# Side-chain changes in a minibinder against a nucleotidyltransferase domain

The target was a polymerase beta nucleotidyltransferase domain-containing protein from Oceanospirillaceae, possibly a single domain of it. Its binding site combined a helix face, a strand and the segment following that strand.

Target sequence: MTNDGASSARELVLRLLSGALGPGIEVYVFGSRARGDACHASDLDVLLRSTTPIGFAELAEASERLSESDLPFSVDLLDDARISDAFRQRIDVDLVSWGRTD

Starting 93-residue minibinder: MRRRLTSVIIPSRSFRELKEAVLEIWRRHGYEPEAPKETEEVLEVEADGIGIVFRRREDGTVKVDLLFAFELDEEDVERAYEAFREIIERLRQ

The two are predicted to dock like this:
Amino acid sequence: MTNDGASSARELVLRLLSGALGPGIEVYVFGSRARGDACHASDLDVLLRSTTPIGFAELAEASERLSESDLPFSVDLLDDARISDAFRQRIDVDLVSWGRTD
Amino acid sequence: MRRRLTSVIIPSRSFRELKEAVLEIWRRHGYEPEAPKETEEVLEVEADGIGIVFRRREDGTVKVDLLFAFELDEEDVERAYEAFREIIERLRQ
Repeated sequence: MTNDGASSARELVLRLLSGALGPGIEVYVFGSRARGDACHASDLDVLLRSTTPIGFAELAEASERLSESDLPFSVDLLDDARISDAFRQRIDVDLVSWGRTD
Repeated sequence: MRRRLTSVIIPSRSFRELKEAVLEIWRRHGYEPEAPKETEEVLEVEADGIGIVFRRREDGTVKVDLLFAFELDEEDVERAYEAFREIIERLRQ
């Protein structure tokens, strides 16, 4: 029994985010992959949570590393400090923690 | 929703030229830019949760990234890309 593909993707995403964003960023997944509805090449929706808004230079570096990686899907990065309260409430019930950058 | 990052390469430009182009064009499109953030190699401009990042490359050219850090509907994305194309056209002259 294994889901090594999902575990491997999580590990790669965390490594790439850690390199671009530095330590201490909480990483959550939401949307179809968090609900278990994802199939084929669904995008991965990621919510990043930090004590301060993440700079756009760092977000750009993170996005570039993810897009250049071997991931079989695209990764959308949202910053919790920049989403609306209504959107946050809507996704909150689906959030799945993938861990924290180091 | 998709493609949170769009990247292009432009010729060498001073950060003053880059700031002026973004601020002028974004304001014309109804955005309210924040004060640009600048290091020696990176210029970052943000308006309404949309970011443009300019990074100097070793060969003298500038990498330009457009990205969104929050949810947007399709019309808002299309408007942001229209403004971005106008900025890039201005900077390629």

On the target, the helix presented F56, A57, L59, A60, S63 and E64, the strand ran from D76 to D79, and R82, I83, S84 and F87 lay beyond. Every structure and binding outcome described here was computed, not measured.

Each mutant was made from the best design so far, called the parent, and compared with it. Residues below belong to the binder unless marked as the target's.

## 1. K63→G and F68→L

With K63→G and F68→L, the binder was expected to bind far less tightly. In strand 4, K63 had formed a salt bridge with target E64, while F68 only grazed target L77. The mutant could not be placed reliably on the target. Glycine removed the charge and may also have loosened the strand.

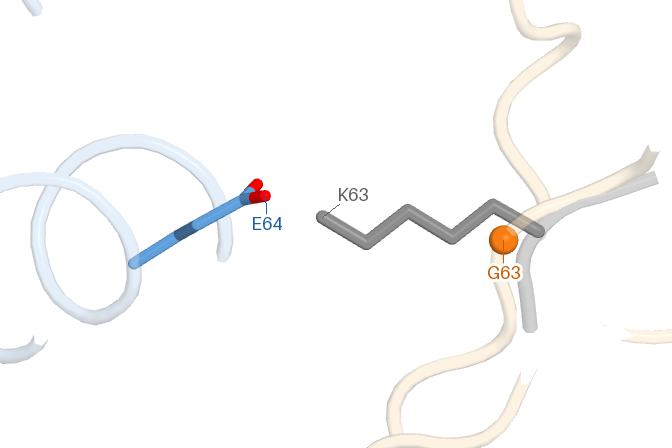
K63→G near target E64, with the old side chain gray, the new one orange and the target blue. Only one of the repeated predictions is pictured each time, with dashes for its possible hydrogen bonds; the text follows the consensus of the predictions, so the two can differ.

## 2. A69→L and E71→D

Swapping in A69→L and E71→D gave a far weaker predicted binder. Loop residue A69 had rested against target F56 and shared a backbone hydrogen bond with target D79, while E71 reached target S84 and F87. No dependable binding arrangement emerged. Leucine may have been too large where the backbones met, although the shorter aspartate could also have been responsible.

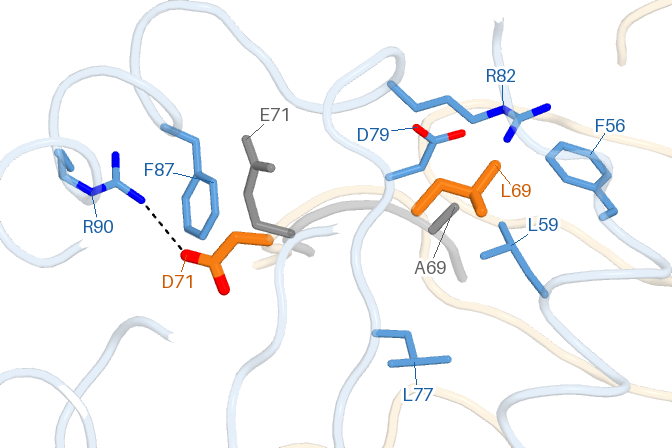
A69→L and E71→D, with target F56, D79 and F87.

## 3. R55→G and E71→D

The form with R55→G and E71→D performed far worse than the parent in the predictions. E71 had hydrogen-bonded to target S84 and lain against target F87, whereas D71 held no lasting contact, plausibly because it was one carbon shorter. G55 gave up a faint contact with target A57 and may have destabilized strand 3.

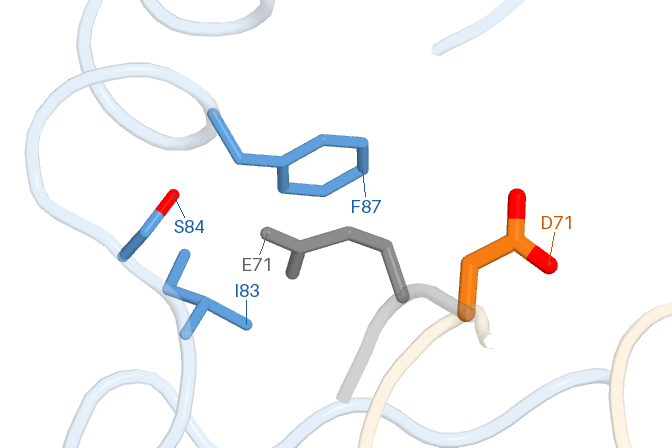
E71→D beside target I83, S84 and F87.

## 4. E44→K and I50→L

Relative to the parent, E44→K and I50→L sharply lowered predicted affinity. In strand 2, E44 had hydrogen-bonded to the backbone of target F56 and A57; in strand 3, I50 only brushed target F56. The mutant's placement was uncertain. Lysine cannot accept hydrogen bonds from backbone amides, which may have outweighed any attraction to nearby target E58.

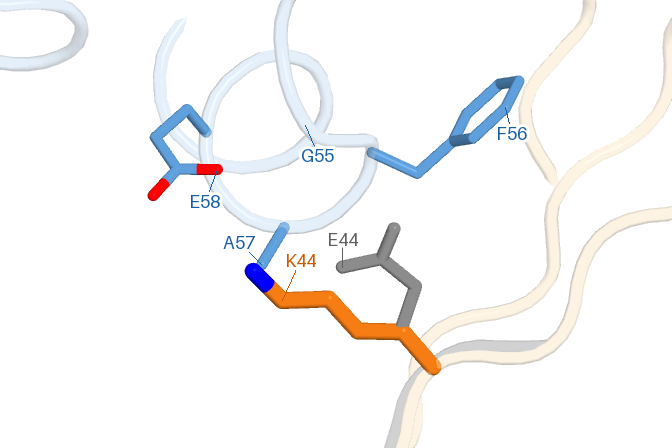
E44→K overlaid on the parent's pose, with target G55, F56, A57 and E58.

## 5. L18→A and D65→Q

The binder was changed by L18→A and D65→Q, and predicted binding improved. In strand 4, D65 had sat against target A60, close to the like charge of target E64. Neutral Q65 touched both lightly, so relief of repulsion was a reasonable explanation, even though R2 lost its salt bridge with target D43. Position 18, in helix 1, made no persistent target contact, but an indirect contribution remained possible. This mutant became the parent.

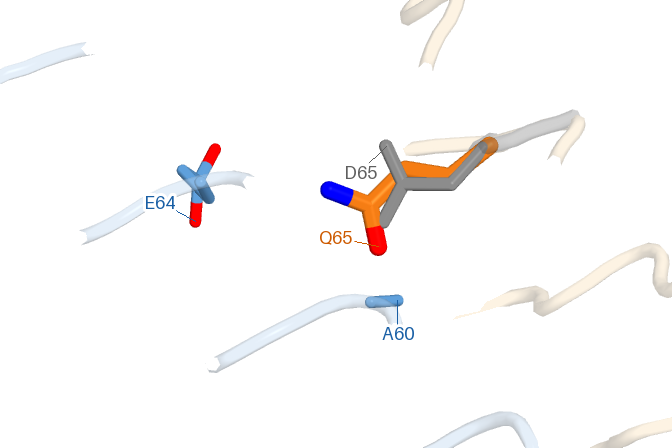
D65→Q beside target A60 and E64.

## 6. I50→L and A69→I

With I50→L and A69→I, much looser binding was expected. Both original residues had met target F56, I50 only marginally, and the mutant found no convincing position. Branched isoleucine may have crowded the backbone hydrogen bond to target D79, consistent with the earlier leucine at 69.

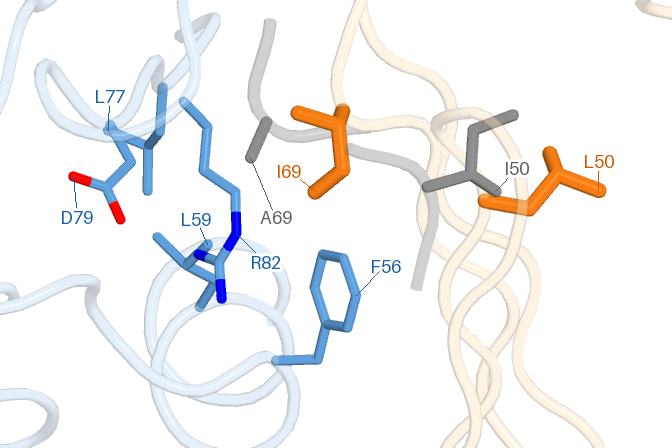
A69→I and I50→L, with target F56, D79 and R82.

## 7. T6→V and E46→I

Introducing T6→V and E46→I left a far weaker binder in the models. In strand 2, I46 still lay against target F56 but could not keep glutamate's salt bridge with target R82. That loss was the likelier cause, despite a new hydrogen bond from Q65 to target E64. Position 6, in strand 1, stayed off the interface.

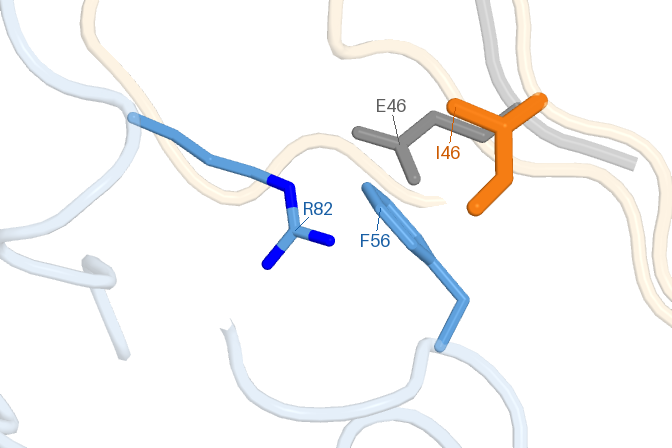
E46→I beside target F56 and R82.

## 8. L5→Q and L67→H

The form with L5→Q and L67→H was predicted to perform far worse than the parent. Loop residue 5 kept its contact with target S63 but lost target E64. In strand 4, L67 had covered target F56, L59 and A60. H67 kept the first two and hydrogen-bonded to target S63 and the backbone of target L77. The new bonds apparently did not repay the loss of two hydrophobic leucines.

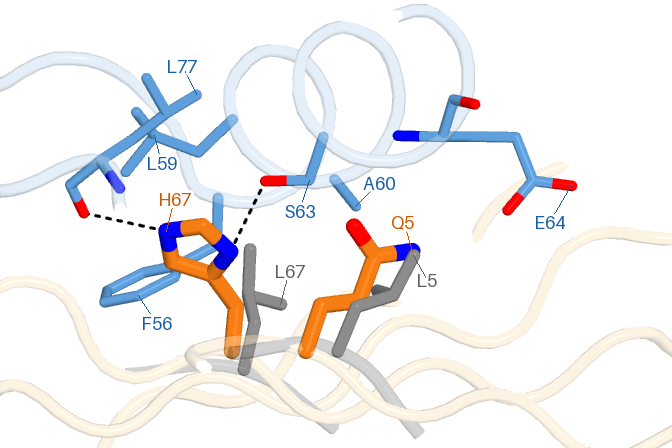
L67→H and L5→Q, with target F56, L59, S63, E64 and L77.

## 9. L5→A and V53→L

Against the parent's baseline, L5→A and V53→L greatly reduced computed affinity. A5 no longer reached target S63 or E64. In strand 3, L53 kept target A57 but lost target F56, and both E44 and R55 lost hydrogen bonds to the backbone of target A57. The longer leucine may have shifted the sheet against the target helix.

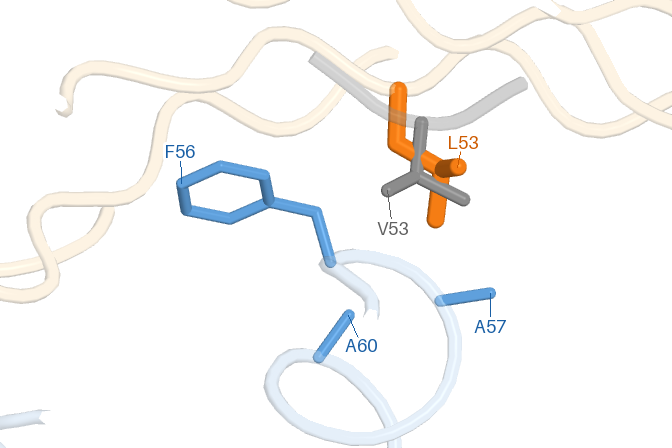
V53→L beside target F56, A57 and A60.

## 10. G49→L and F70→H

The loop changes G49→L and F70→H impaired predicted binding. L49, like glycine, only skimmed target F56 and R82. F70 had leaned on target R82 and I83, whereas H70 met target I83 and F87. The backbone hydrogen bond between A69 and target D79 disappeared, suggesting a displaced loop that a new salt bridge from K37 to target E58 did not offset.

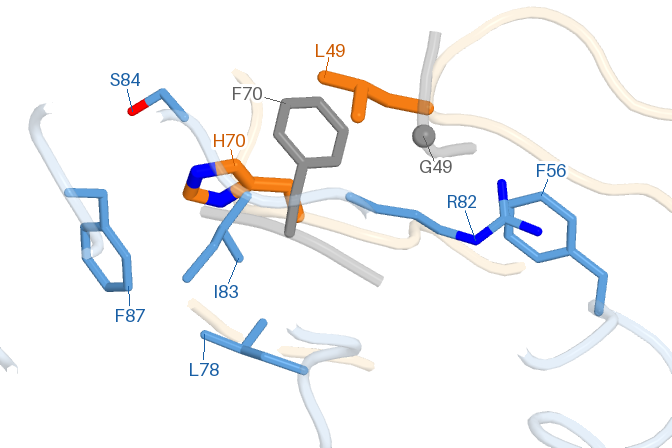
F70→H and G49→L, with target F56, R82, I83 and F87.

## 11. I50→S and F70→W

With I50→S and F70→W, the binder was expected to hold the target far less tightly. Position 50 kept its slight contact with target F56, but W70 left target R82 and I83 for target F30, D76, L78 and F87. R4 lost its salt bridge with target D76, and A69 came away from target F56. Accommodating the large ring seemed to cost existing contacts.

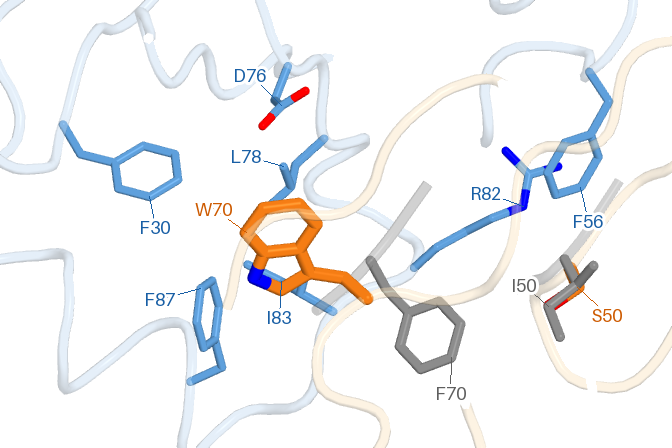
F70→W and I50→S, with target F30, F56, D76, L78 and F87.

## 12. R4→E and F70→W

Swapping in R4→E and F70→W produced a much weaker modelled binder. Loop residue R4 had paired with target D76, while E4 made no lasting contact, probably because the two acids repelled. Here W70 only grazed target L78, R82 and I83, again failing to reproduce phenylalanine's fit.

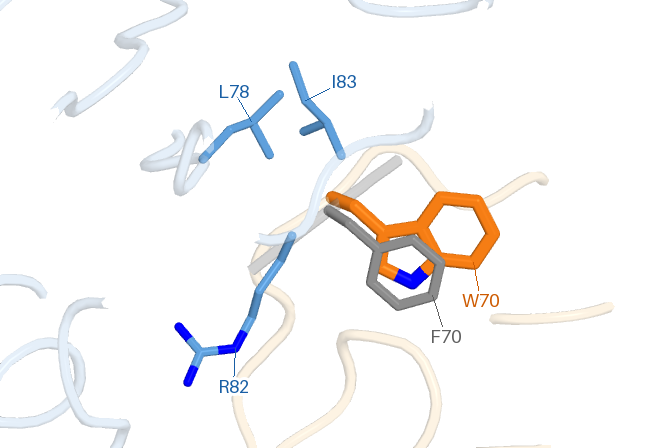
F70→W beside target L78, R82 and I83.

## 13. L5→Y and G51→D

The form with L5→Y and G51→D fared far worse than the parent in the predictions. L5 had lain across target S63 and E64, and G51, in strand 3, just reached target F56. No reliable complex emerged. Tyrosine may have been too bulky, or aspartate may have put a charge against the target's hydrophobic ring.

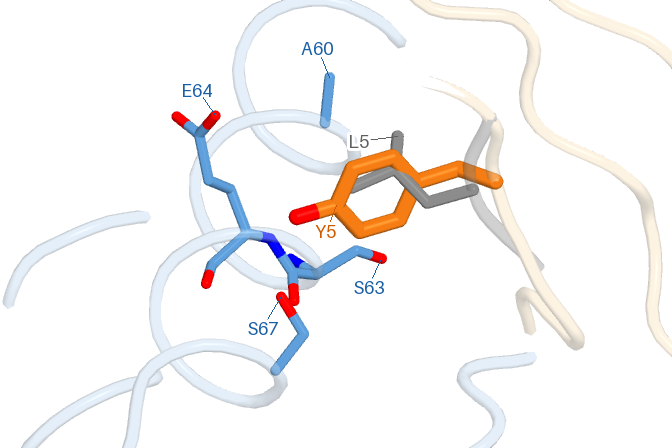
L5→Y overlaid on the parent's pose, with target A60, S63, E64 and S67.

## 14. E44→R and L67→A

Compared with the parent, E44→R and L67→A lowered predicted affinity steeply. The binder's position became uncertain, and either change offered an explanation. Arginine was unsuited to E44's hydrogen bonds with the backbone of target F56 and A57, and alanine was probably too small to cover target F56, L59 and A60.

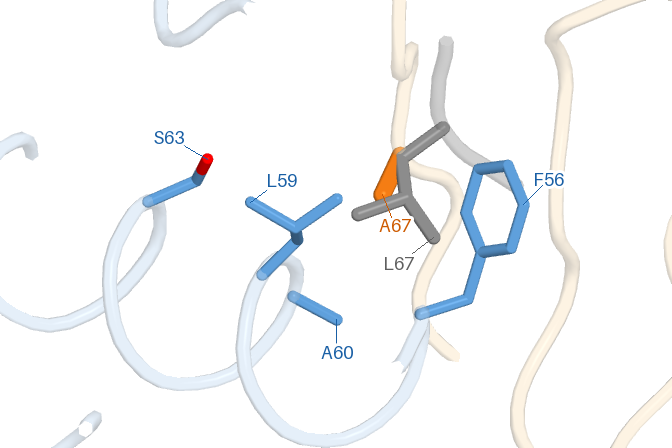
L67→A beside target F56, L59, A60 and S63.

## 15. R4→L and A69→W

The binder was changed by R4→L and A69→W, and severe impairment of predicted binding followed. Leucine could not form R4's salt bridge with target D76, and tryptophan put a large ring where alanine had fitted beside target F56 and D79. As with leucine and isoleucine at 69, no trustworthy placement resulted. This suggested limited room, although none of those changes was tested alone.

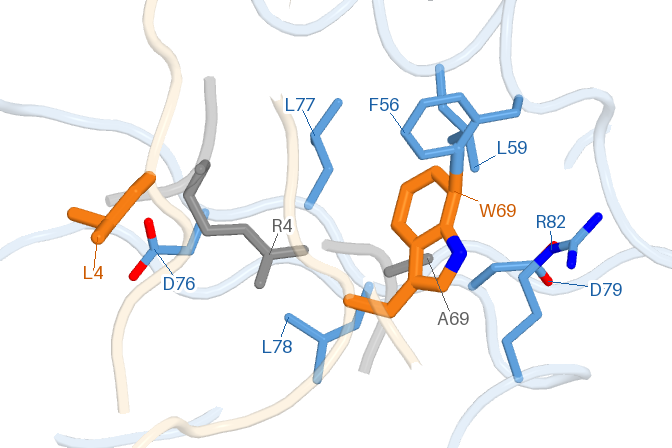
A69→W and R4→L, with target F56, D76 and D79.

## 16. S7→T and F70→M

With S7→T and F70→M, the binder was expected to bind more tightly. M70 retained the contacts with target R82 and I83, while position 7, in strand 1, remained off the interface. Q65 gained a hydrogen bond to target E64, and E44 lost one to the backbone of target A57. These contacts did not clearly explain the gain; flexible methionine may have fitted better than a ring, or threonine may have steadied the strand. This mutant became the parent.

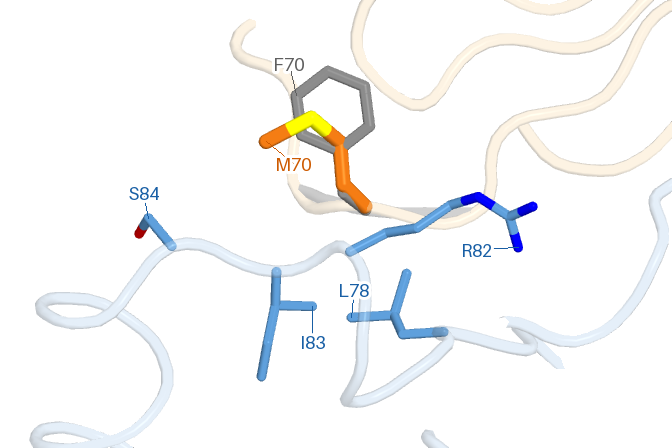
F70→M beside target L78, R82, I83 and S84.

## 17. R4→K and L67→Y

Swapping in R4→K and L67→Y left predicted binding about the same as the parent's. R4 by now only brushed target S74 and D76, whereas K4 settled against target D76 and L78. Y67 kept target F56 and L59, exchanged target A60 for S63, and hydrogen-bonded to the backbone of target L77. Preserving the positive charge and hydrophobic bulk may have made the pair tolerable. The parent was retained.

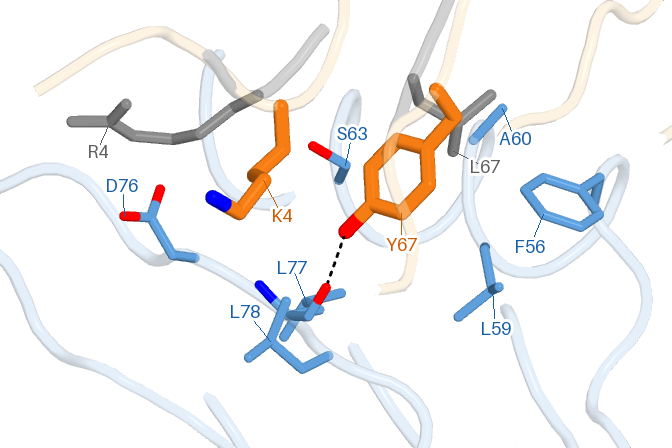
L67→Y and R4→K, with target F56, L59, S63, D76, L77 and L78.

## 18. R55→H and M70→Y

The form with R55→H and M70→Y was predicted to perform worse than the parent. H55 lost arginine's light contact with target A57. Y70 still rested on target R82 and I83, but neighboring E71 lost its hydrogen bond to the backbone of target S84, perhaps because the rigid ring nudged the loop.

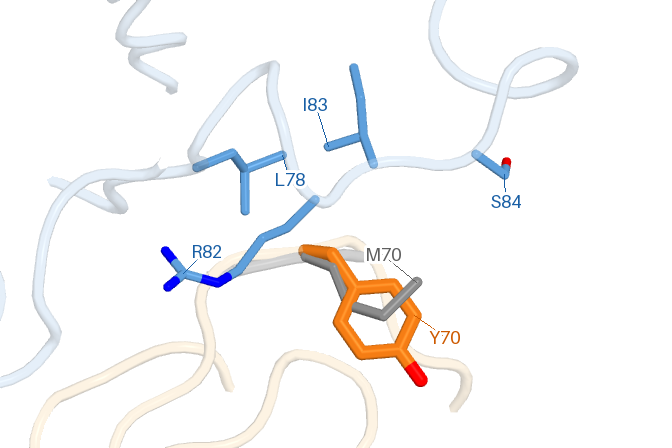
M70→Y beside target L78, R82, I83 and S84.

## The final design and the target's preferences

Mutant 16 was the best overall. It carried S7→T, L18→A, D65→Q and F70→M, and was predicted to bind far better than the starting design, with a confidently modelled interface.

Final sequence: MRRRLTTVIIPSRSFREAKEAVLEIWRRHGYEPEAPKETEEVLEVEADGIGIVFRRREDGTVKVQLLFAMELDEEDVERAYEAFREIIERLRQ

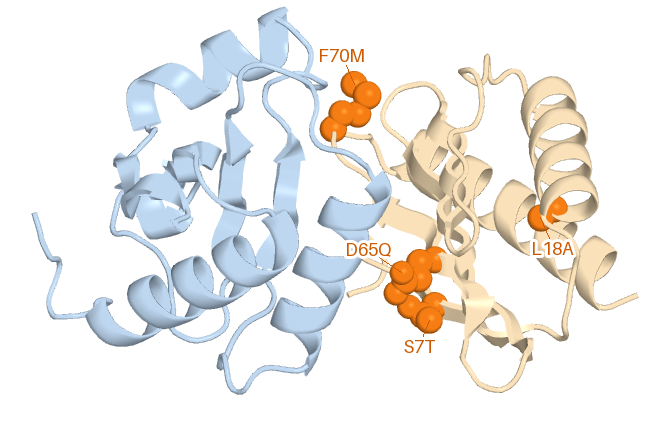
The final complex, with the target pale blue, the binder pale orange and side chains that differ from the start as orange spheres.

Because changes came in pairs, preferences at single positions remained inferences. The predictions favored hydrophobic cover for the target helix around F56: valine at binder position 53, a large residue at 67 (leucine, or tyrosine alongside K4), and a small alanine at 69, whose backbone paired with target D79. Leucine at 5 extended that cover, and methionine at 70 suited target R82 and I83.

Around this core, they favored glutamates at 44, 46 and 71, which met the target's helix backbone, R82 and S84 respectively. Near the target's acids, they favored a positive residue at 4 by target D76, and lysine at 63 with neutral glutamine at 65 by target E64.

The predictions disfavored mutants with bulk at 69, histidine, tyrosine or tryptophan at 70, reversed charges at 4 or 44, a shortened acid at 71, or new glycines in the strands. Added contacts generally did not help when established ones were lost in exchange.